# Substitutions in a nanobody against a HicB-like antitoxin

The starting design is a 123-residue nanobody directed at a HicB-like antitoxin domain-containing protein from candidate bacterial phyla. All structures and effects on binding here are computed, and none is measured.

The target sequence, possibly one domain of the protein: MKKTGTAHKIYNYIAIFDPAEEGGFNVSFPAFPGCVTFGKTFEEAKGKAREVLGLWLEELFARRERIPMRKSRPIIDEVEVTVRTR

The starting nanobody: QVQLQESGGGLVQAGGSLRVSCAASGRTLSLYSSAWFRQAPGKEREFLAAMDPYGRTYYGDSVRGRFTISRDYAKNSVDLQLDGLRPEDTAVYYCAARLGSRGVLSLESYSYWGQGTQVTVSS

Modelled complex:
């Protein structure tokens, strides 16, 4: 027998893990300015990234605010140029 | 949701020190920017100090060098050490928090507030 239950959706957003000068990783989400955290190790930073993103989305839902939607994944690449510096 | 409760206020003589504490429940403060504000009668609420989730600290000009913000992760609290107190520091001291980091100096950016603790500095 299937009972009515809480619906859950899976959300995927890019997180940036930026090595901090004093060690560890500063975490941010380009889609959510201000959604940030920190971990002393990459594993801790990953765990806290999931936690803060989850809480951020819960607050947006509670306030009935729009959730950024992406139709396609961004491409991150390097672009090389040579420039005259003097 | 996070709930905040200040403590440690009281009466102190000028030049003295106090430590005010803000205990959080419901969520760990490590994911939040935490701040202290104060409000004297008839004045606007004033920014004192903040710490963001990166551990960066911010201080208002009137209290720089005298007040020190710290966080105790084991107690899930954010504390403000008040040194060199003056009569003009008399106010209600409020703890505030918001998820992540955005507008850490701005009163309107904070979503969660404590009820305040009174600090009174006598001459």
């Amino acid at each position: 027998m299937k009972k009515t239950g809480t619906a859950h959706k899976i959300y995927n957003y890019i997180a940036i893990f930026d090595p901090a000068e004093e060690g560890g990783f500063n975490v941010s989400f380009p889609a959510f300015p201000g959604c940030v955290t920190f971990g002393k190790t990459f594993e801790e930073a990953k765990g806290k990234a999931r936690e803060v993103l989850g809480l951020w989305l819960e607050e947006l839902f509670a306030r009935r605010e729009r959730i950024p939607m992406r139709k396609s994944r961004p491409i991150i690449d390097e672009v090389e140029v040579t420039v005259r510096t003097r | 949701q996070v709930q905040l409760q200040e403590s440690g206020g009281g009466l102190v003589q000028a030049g003295g020190s106090l430590r005010v504490s803000c205990a959080a429940s419901g969520r760990t403060l490590s994911l939040y920017s935490s701040a202290w504000f104060r409000q004297a009668p008839g004045k606007e609420r004033e920014f004192l100090a903040a710490m963001d989730p990166y551990g960066r600290t911010y201080y208002g000009d009137s209290v720089r060098g005298r007040f020190t913000i710290s966080r105790d992760y084991a107690k899930n609290s954010v504390d403000l050490q008040l040194d060199g107190l003056r009569p003009e520091d008399t106010a209600v001291y409020y703890c505030a928090a918001r998820l992540g980091s955005r507008g850490v100096l701005s009163l309107e950016s904070y979503s969660y507030w404590g009820q305040g603790t009174q600090v009174t500095v006598s001459s």

Numbering runs sequentially along each chain and follows no antibody scheme. The nanobody's CDR1 lies against a helical surface, where L31 rests on target K48 and E51, and R27 meets target L55 and forms a salt bridge with E58. CDR2 covers the target's strands, with P53 on V36 and Y54 on N26, V36 and T37. In CDR3, L99 sits among target V52, L55, W56 and E59. Binder S101 and R102 hydrogen-bond to the target's backbone at loop residues G34 and P33, respectively, and binder Y112 to target E59.

1. What happens if CDR3 takes L99M and G100R together? Predicted binding is much weaker. Binder L99 had filled a largely hydrophobic helical patch, while G100 grazed target G34, V36 and W56. The variant cannot be placed reliably, so its contacts are unknown. Methionine may fit the patch less well, or arginine may crowd a spot that held no side chain.

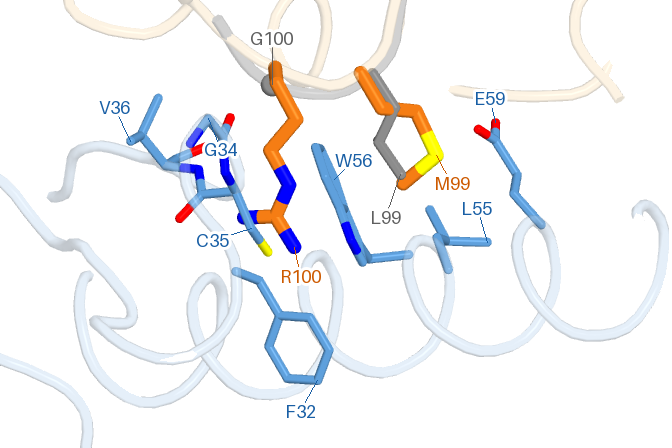
L99M and G100R are laid onto the earlier pose near target G34, V36, L55 and W56, with old side chains gray, new ones orange and target residues blue. Only one of the repeated predictions is pictured each time, with dashes for its possible hydrogen bonds; the text counts only contacts that most of the models share.

2. How does the design fare with Y54G in CDR2 and R98I in CDR3? This pair is expected to hurt. Besides covering the strands, binder Y54 had hydrogen-bonded to the backbone of target V27, whereas R98 only brushed target W56. No dependable pose emerges, but losing the tyrosine is the likelier cause, since glycine offers nothing to cover that surface.

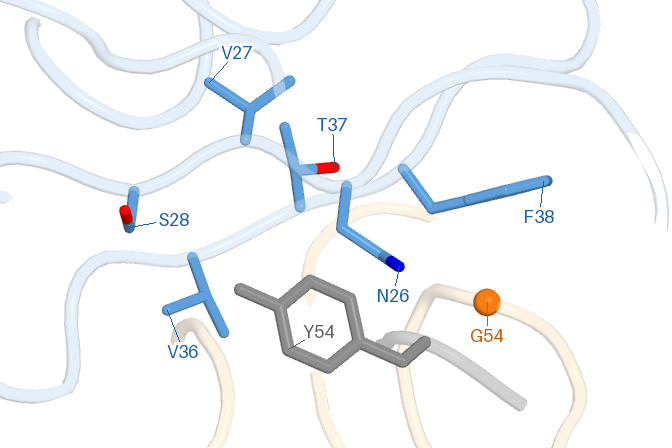
Y54G is shown with target N26, V27, V36 and T37.

3. What would you expect from L31P and Y32Q, both in CDR1? The modelled interaction gets far weaker. Binder L31 had leaned on target K48 and E51, with Y32 just reaching target L55, and the new arrangement is uncertain. Proline restricts the backbone and glutamine replaces an aromatic ring, so either could unsettle the loop.

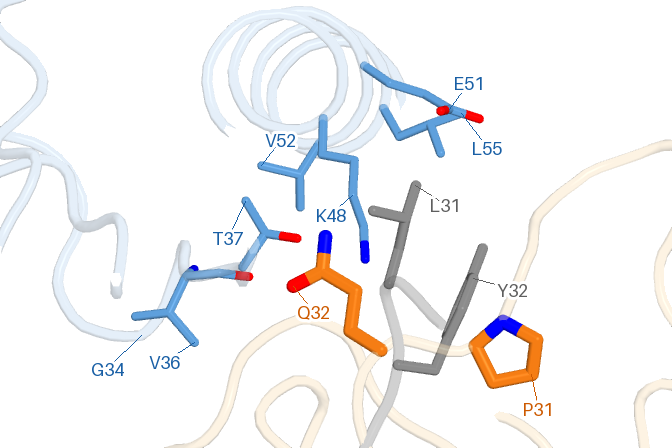
L31P and Y32Q are laid onto the earlier pose beside target K48, E51, V52 and L55.

4. Suppose Y32R in CDR1 comes with P53A in CDR2: what then? Predicted affinity is much lower, and the model finds no convincing placement. Alanine lacks the rigid ring that binder P53 set against target V36, and arginine adds charge to a position that lay near hydrophobic target L55. Both are plausible costs, and this trial cannot separate them.

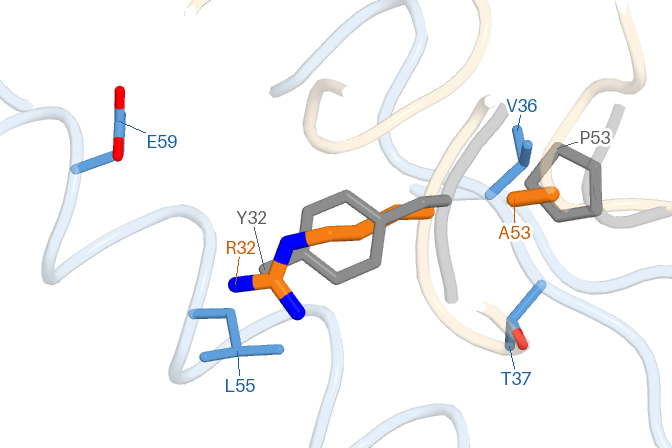
P53A and Y32R appear with target V36, T37, L55 and E59.

5. And Y32L on its own? Predicted binding is weaker, again without a trustworthy pose. Here a single substitution is responsible, although the tyrosine made only glancing contact with target L55. Leucine is hydrophobic too, so the ring's shape or its hydroxyl may matter, perhaps by supporting the binder's own loops.

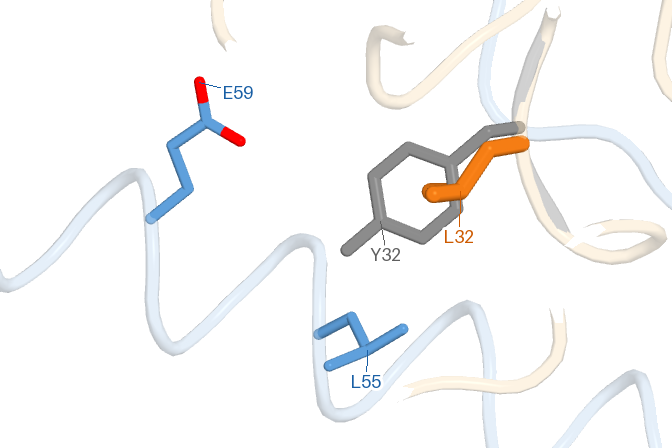
Y32L is shown near target L55 and E59.

6. What if Y32R is paired with G100S in CDR3? The combination is expected to hurt badly. Both original residues touched the target only lightly, and the variant has no clear pose, so contacts explain little. Still, every variant that replaces Y32 has fallen behind, which suggests that the tyrosine's loss contributes here.

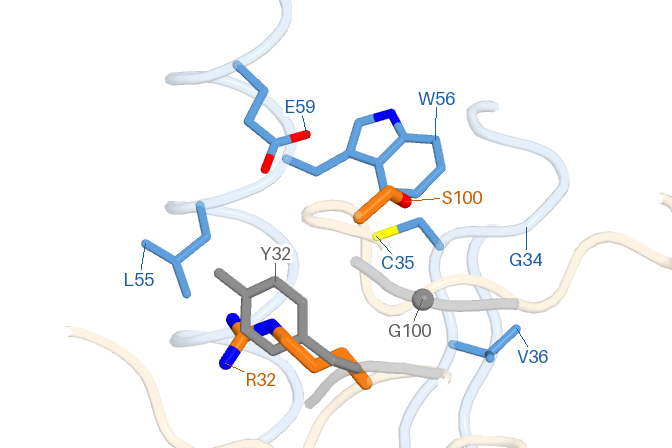
G100S and Y32R are laid onto the earlier pose near target G34, V36, L55 and W56.

7. Where does R102S, in CDR3, leave the design? Predicted affinity is about the same, and the starting design remains the running best. Arginine's hydrogen bond to the backbone of target P33 disappears, and serine merely skims target G34. Elsewhere, binder T28 gains a hydrogen bond to target E51 and Y32 settles onto target L55, while L99 loses target V52. These shifts may offset one another.

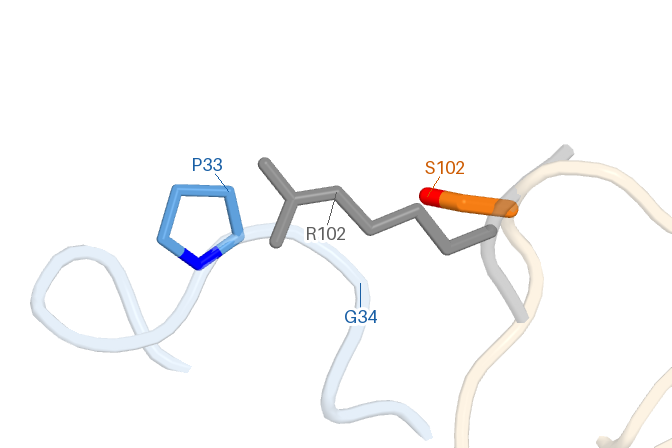
R102S is shown beside target P33 and G34.

8. How about R27Y in CDR1 together with R102N? The modelled interaction gets weaker. Binder R27 had lain on target L55 and paired with E58, whereas tyrosine holds no lasting contact. N102 only brushes target G34, and new hydrogen bonds from binder S30 to target T37 and K48 do not make up the difference. Since serine was tolerated at 102, the loss of R27's contacts is the more likely cause.

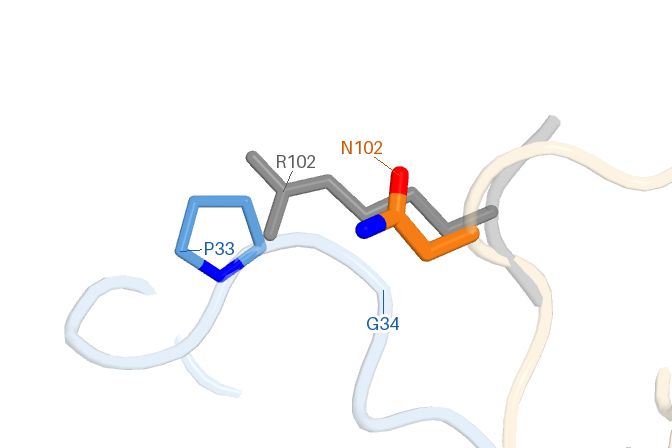
R102N is shown beside target P33 and G34.

9. What do two aromatic substitutions, P53Y in CDR2 and R98F in CDR3, do? They leave predicted affinity lower. Binder Y53 spreads over target V36, T37 and F38, while F98 makes no consistent contact. Binder L31 and Y32 gain contact with target L55, but Y54 shifts to target F38 and gives up N26, V36 and its hydrogen bond to V27. The larger residue at 53 seems to displace its neighbour, so a local gain can carry a cost next door.

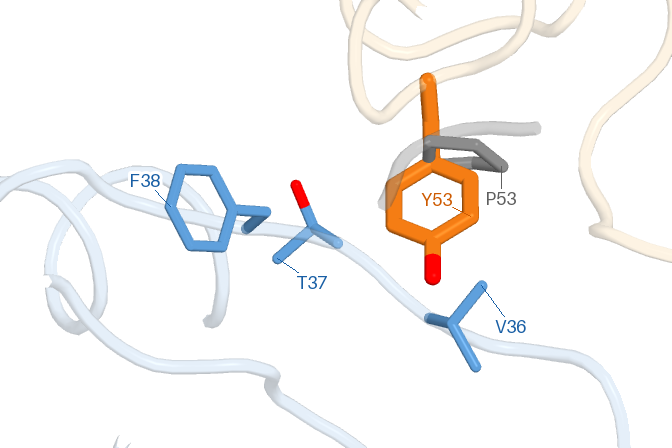
P53Y appears with target V36, T37 and F38.

10. What follows from S30D alone, in CDR1? Predicted binding is stronger. Serine had scarcely reached target K48, while aspartate forms a salt bridge with it. A short acidic side chain appears well placed to meet this helical lysine, and the other contacts are preserved. S30D is carried forward in the new running best.

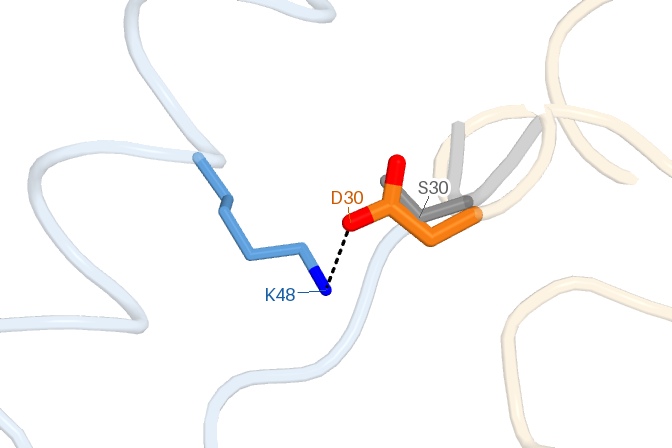
S30D is shown with target K48.

11. On that background, what comes of Y54G and R56G in CDR2? Predicted affinity is far lower, and no reliable complex emerges. Binder R56 had no regular contact with the target, but Y54 covered target N26, V36 and T37. As in trial 2, stripping that side chain probably costs packing, and three consecutive glycines at 54 to 56 may also leave the loop too flexible.

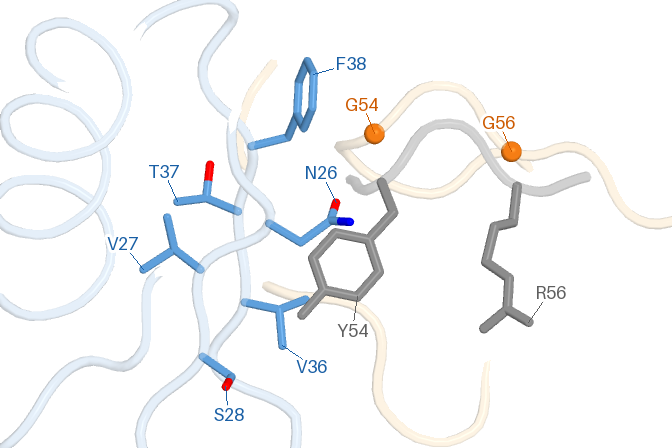
Y54G and R56G are shown near target N26, V27, V36 and T37.

12. Which way do L99A and G100E move things in CDR3? The modelled interaction becomes much weaker, with the binder's placement left in doubt. Alanine is probably too short to span target V52, L55, W56 and E59 as leucine did. Glutamate also adds bulk and charge where glycine lay close to target G34 and W56, so the blame may be shared.

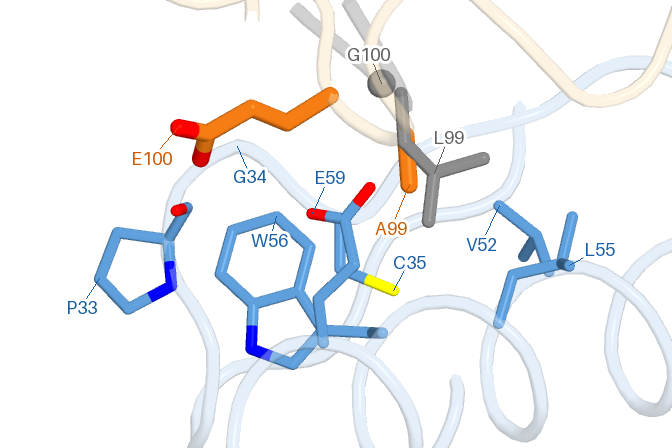
L99A and G100E appear with target G34, V52, L55, W56 and E59.

13. And G100D with S101G, in the same loop? This pair is expected to help, and both substitutions join the running best. Binder D100 now rests against target G34 and W56, which glycine only grazed. G101 keeps the hydrogen bond to target G34, a bond between backbones that needs no side chain. Binder R102 also closes onto target P33 and G34, and Y32 onto target L55. Aspartate may fill a gap while glycine lets the loop adjust, though neither is tested alone. Position 100 evidently need not be glycine, and its earlier replacements all came with a change at L99 or Y32.

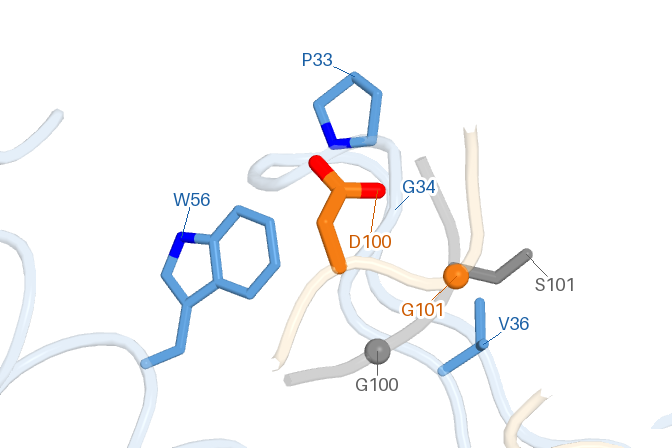
G100D and S101G are shown with target P33, G34, V36 and W56.

14. What is your guess for Y54L and G55R in CDR2? Predicted affinity is higher, making this the running best. Binder L54 retains the packing on target N26, V36 and T37, although the hydrogen bond to V27 is gone. Where glycine had no stable contact, binder R55 lies against target F38 and E22 and forms a salt bridge with the latter. Leucine plausibly preserves the strand contact while arginine extends the interface, but the gain belongs to the pair.

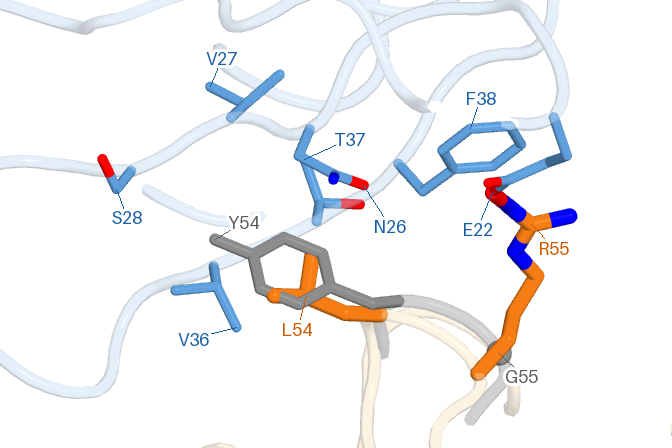
Y54L and G55R appear with target E22, N26, V36, T37 and F38.

15. What does L99R do by itself in CDR3? It makes predicted binding far weaker, and the model cannot settle on a pose. Leucine had nestled among target V52, L55, W56 and E59. Although E59 might seem a partner for arginine, the rest of that patch is hydrophobic, and burying a long charged side chain there is probably costly.

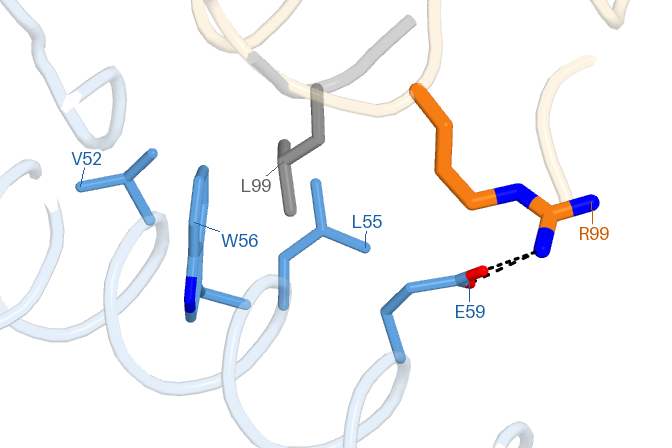
L99R is shown among target V52, L55, W56 and E59.

16. How do R55W in CDR2 and R102Q in CDR3 compare with the running best? The modelled interaction gets much weaker, so neither is kept. Binder Q102 reproduces arginine's contacts with target P33 and G34, including the hydrogen bond. Binder W55 still meets target F38 but loses both the packing and the salt bridge at E22. That loss is the likeliest explanation, though the two substitutions are not separated.

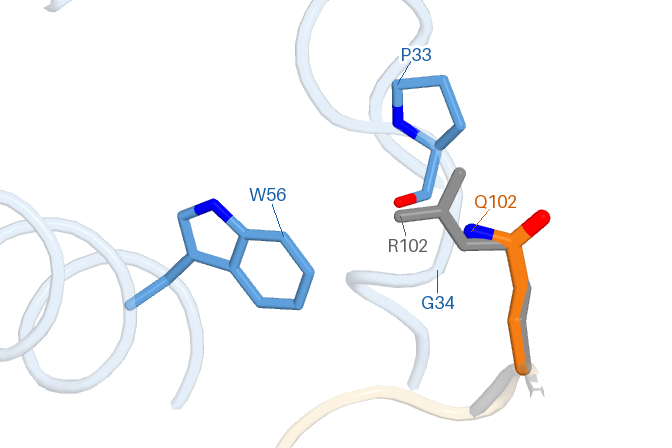
R102Q is shown near target P33, G34 and W56.

The best design overall is the one from trial 14, carrying S30D, Y54L, G55R, G100D and S101G. Its predicted binding is much stronger than that of the starting design, and its interface is modelled with confidence.

Its sequence: QVQLQESGGGLVQAGGSLRVSCAASGRTLDLYSSAWFRQAPGKEREFLAAMDPLRRTYYGDSVRGRFTISRDYAKNSVDLQLDGLRPEDTAVYYCAARLDGRGVLSLESYSYWGQGTQVTVSS

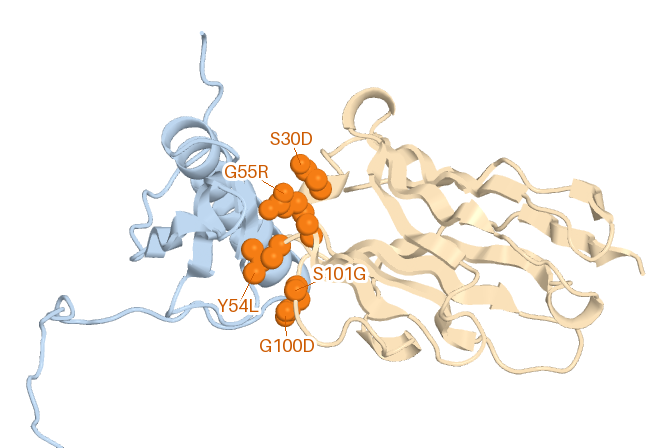
The whole final complex is shown with the target pale blue, the binder pale orange and the side chains that differ from the start as orange spheres.

What, then, does this target want from a binder? On its helical surface, the predictions favor leucine at binder position 99, against target V52, L55 and W56, with L31 and Y32 retained nearby. On its strands, they favor the compact P53 and a substantial hydrophobic side chain at binder position 54, where leucine or tyrosine serves. Around these patches they favor complementary charges: binder D30 for target K48, R55 for target E22 and R27 for target E58. Beside target G34, they favor binder D100 with G101, while position 102 appears more forgiving.

The clearest things to avoid are arginine at 99 and leucine at 32, each expected to hurt on its own. Paired substitutions also argue, less directly, against methionine or alanine at 99, glycine at 54, proline at 31, polar replacements for Y32, a bulky ring at 53, and aromatic residues in place of the salt-bridging arginines.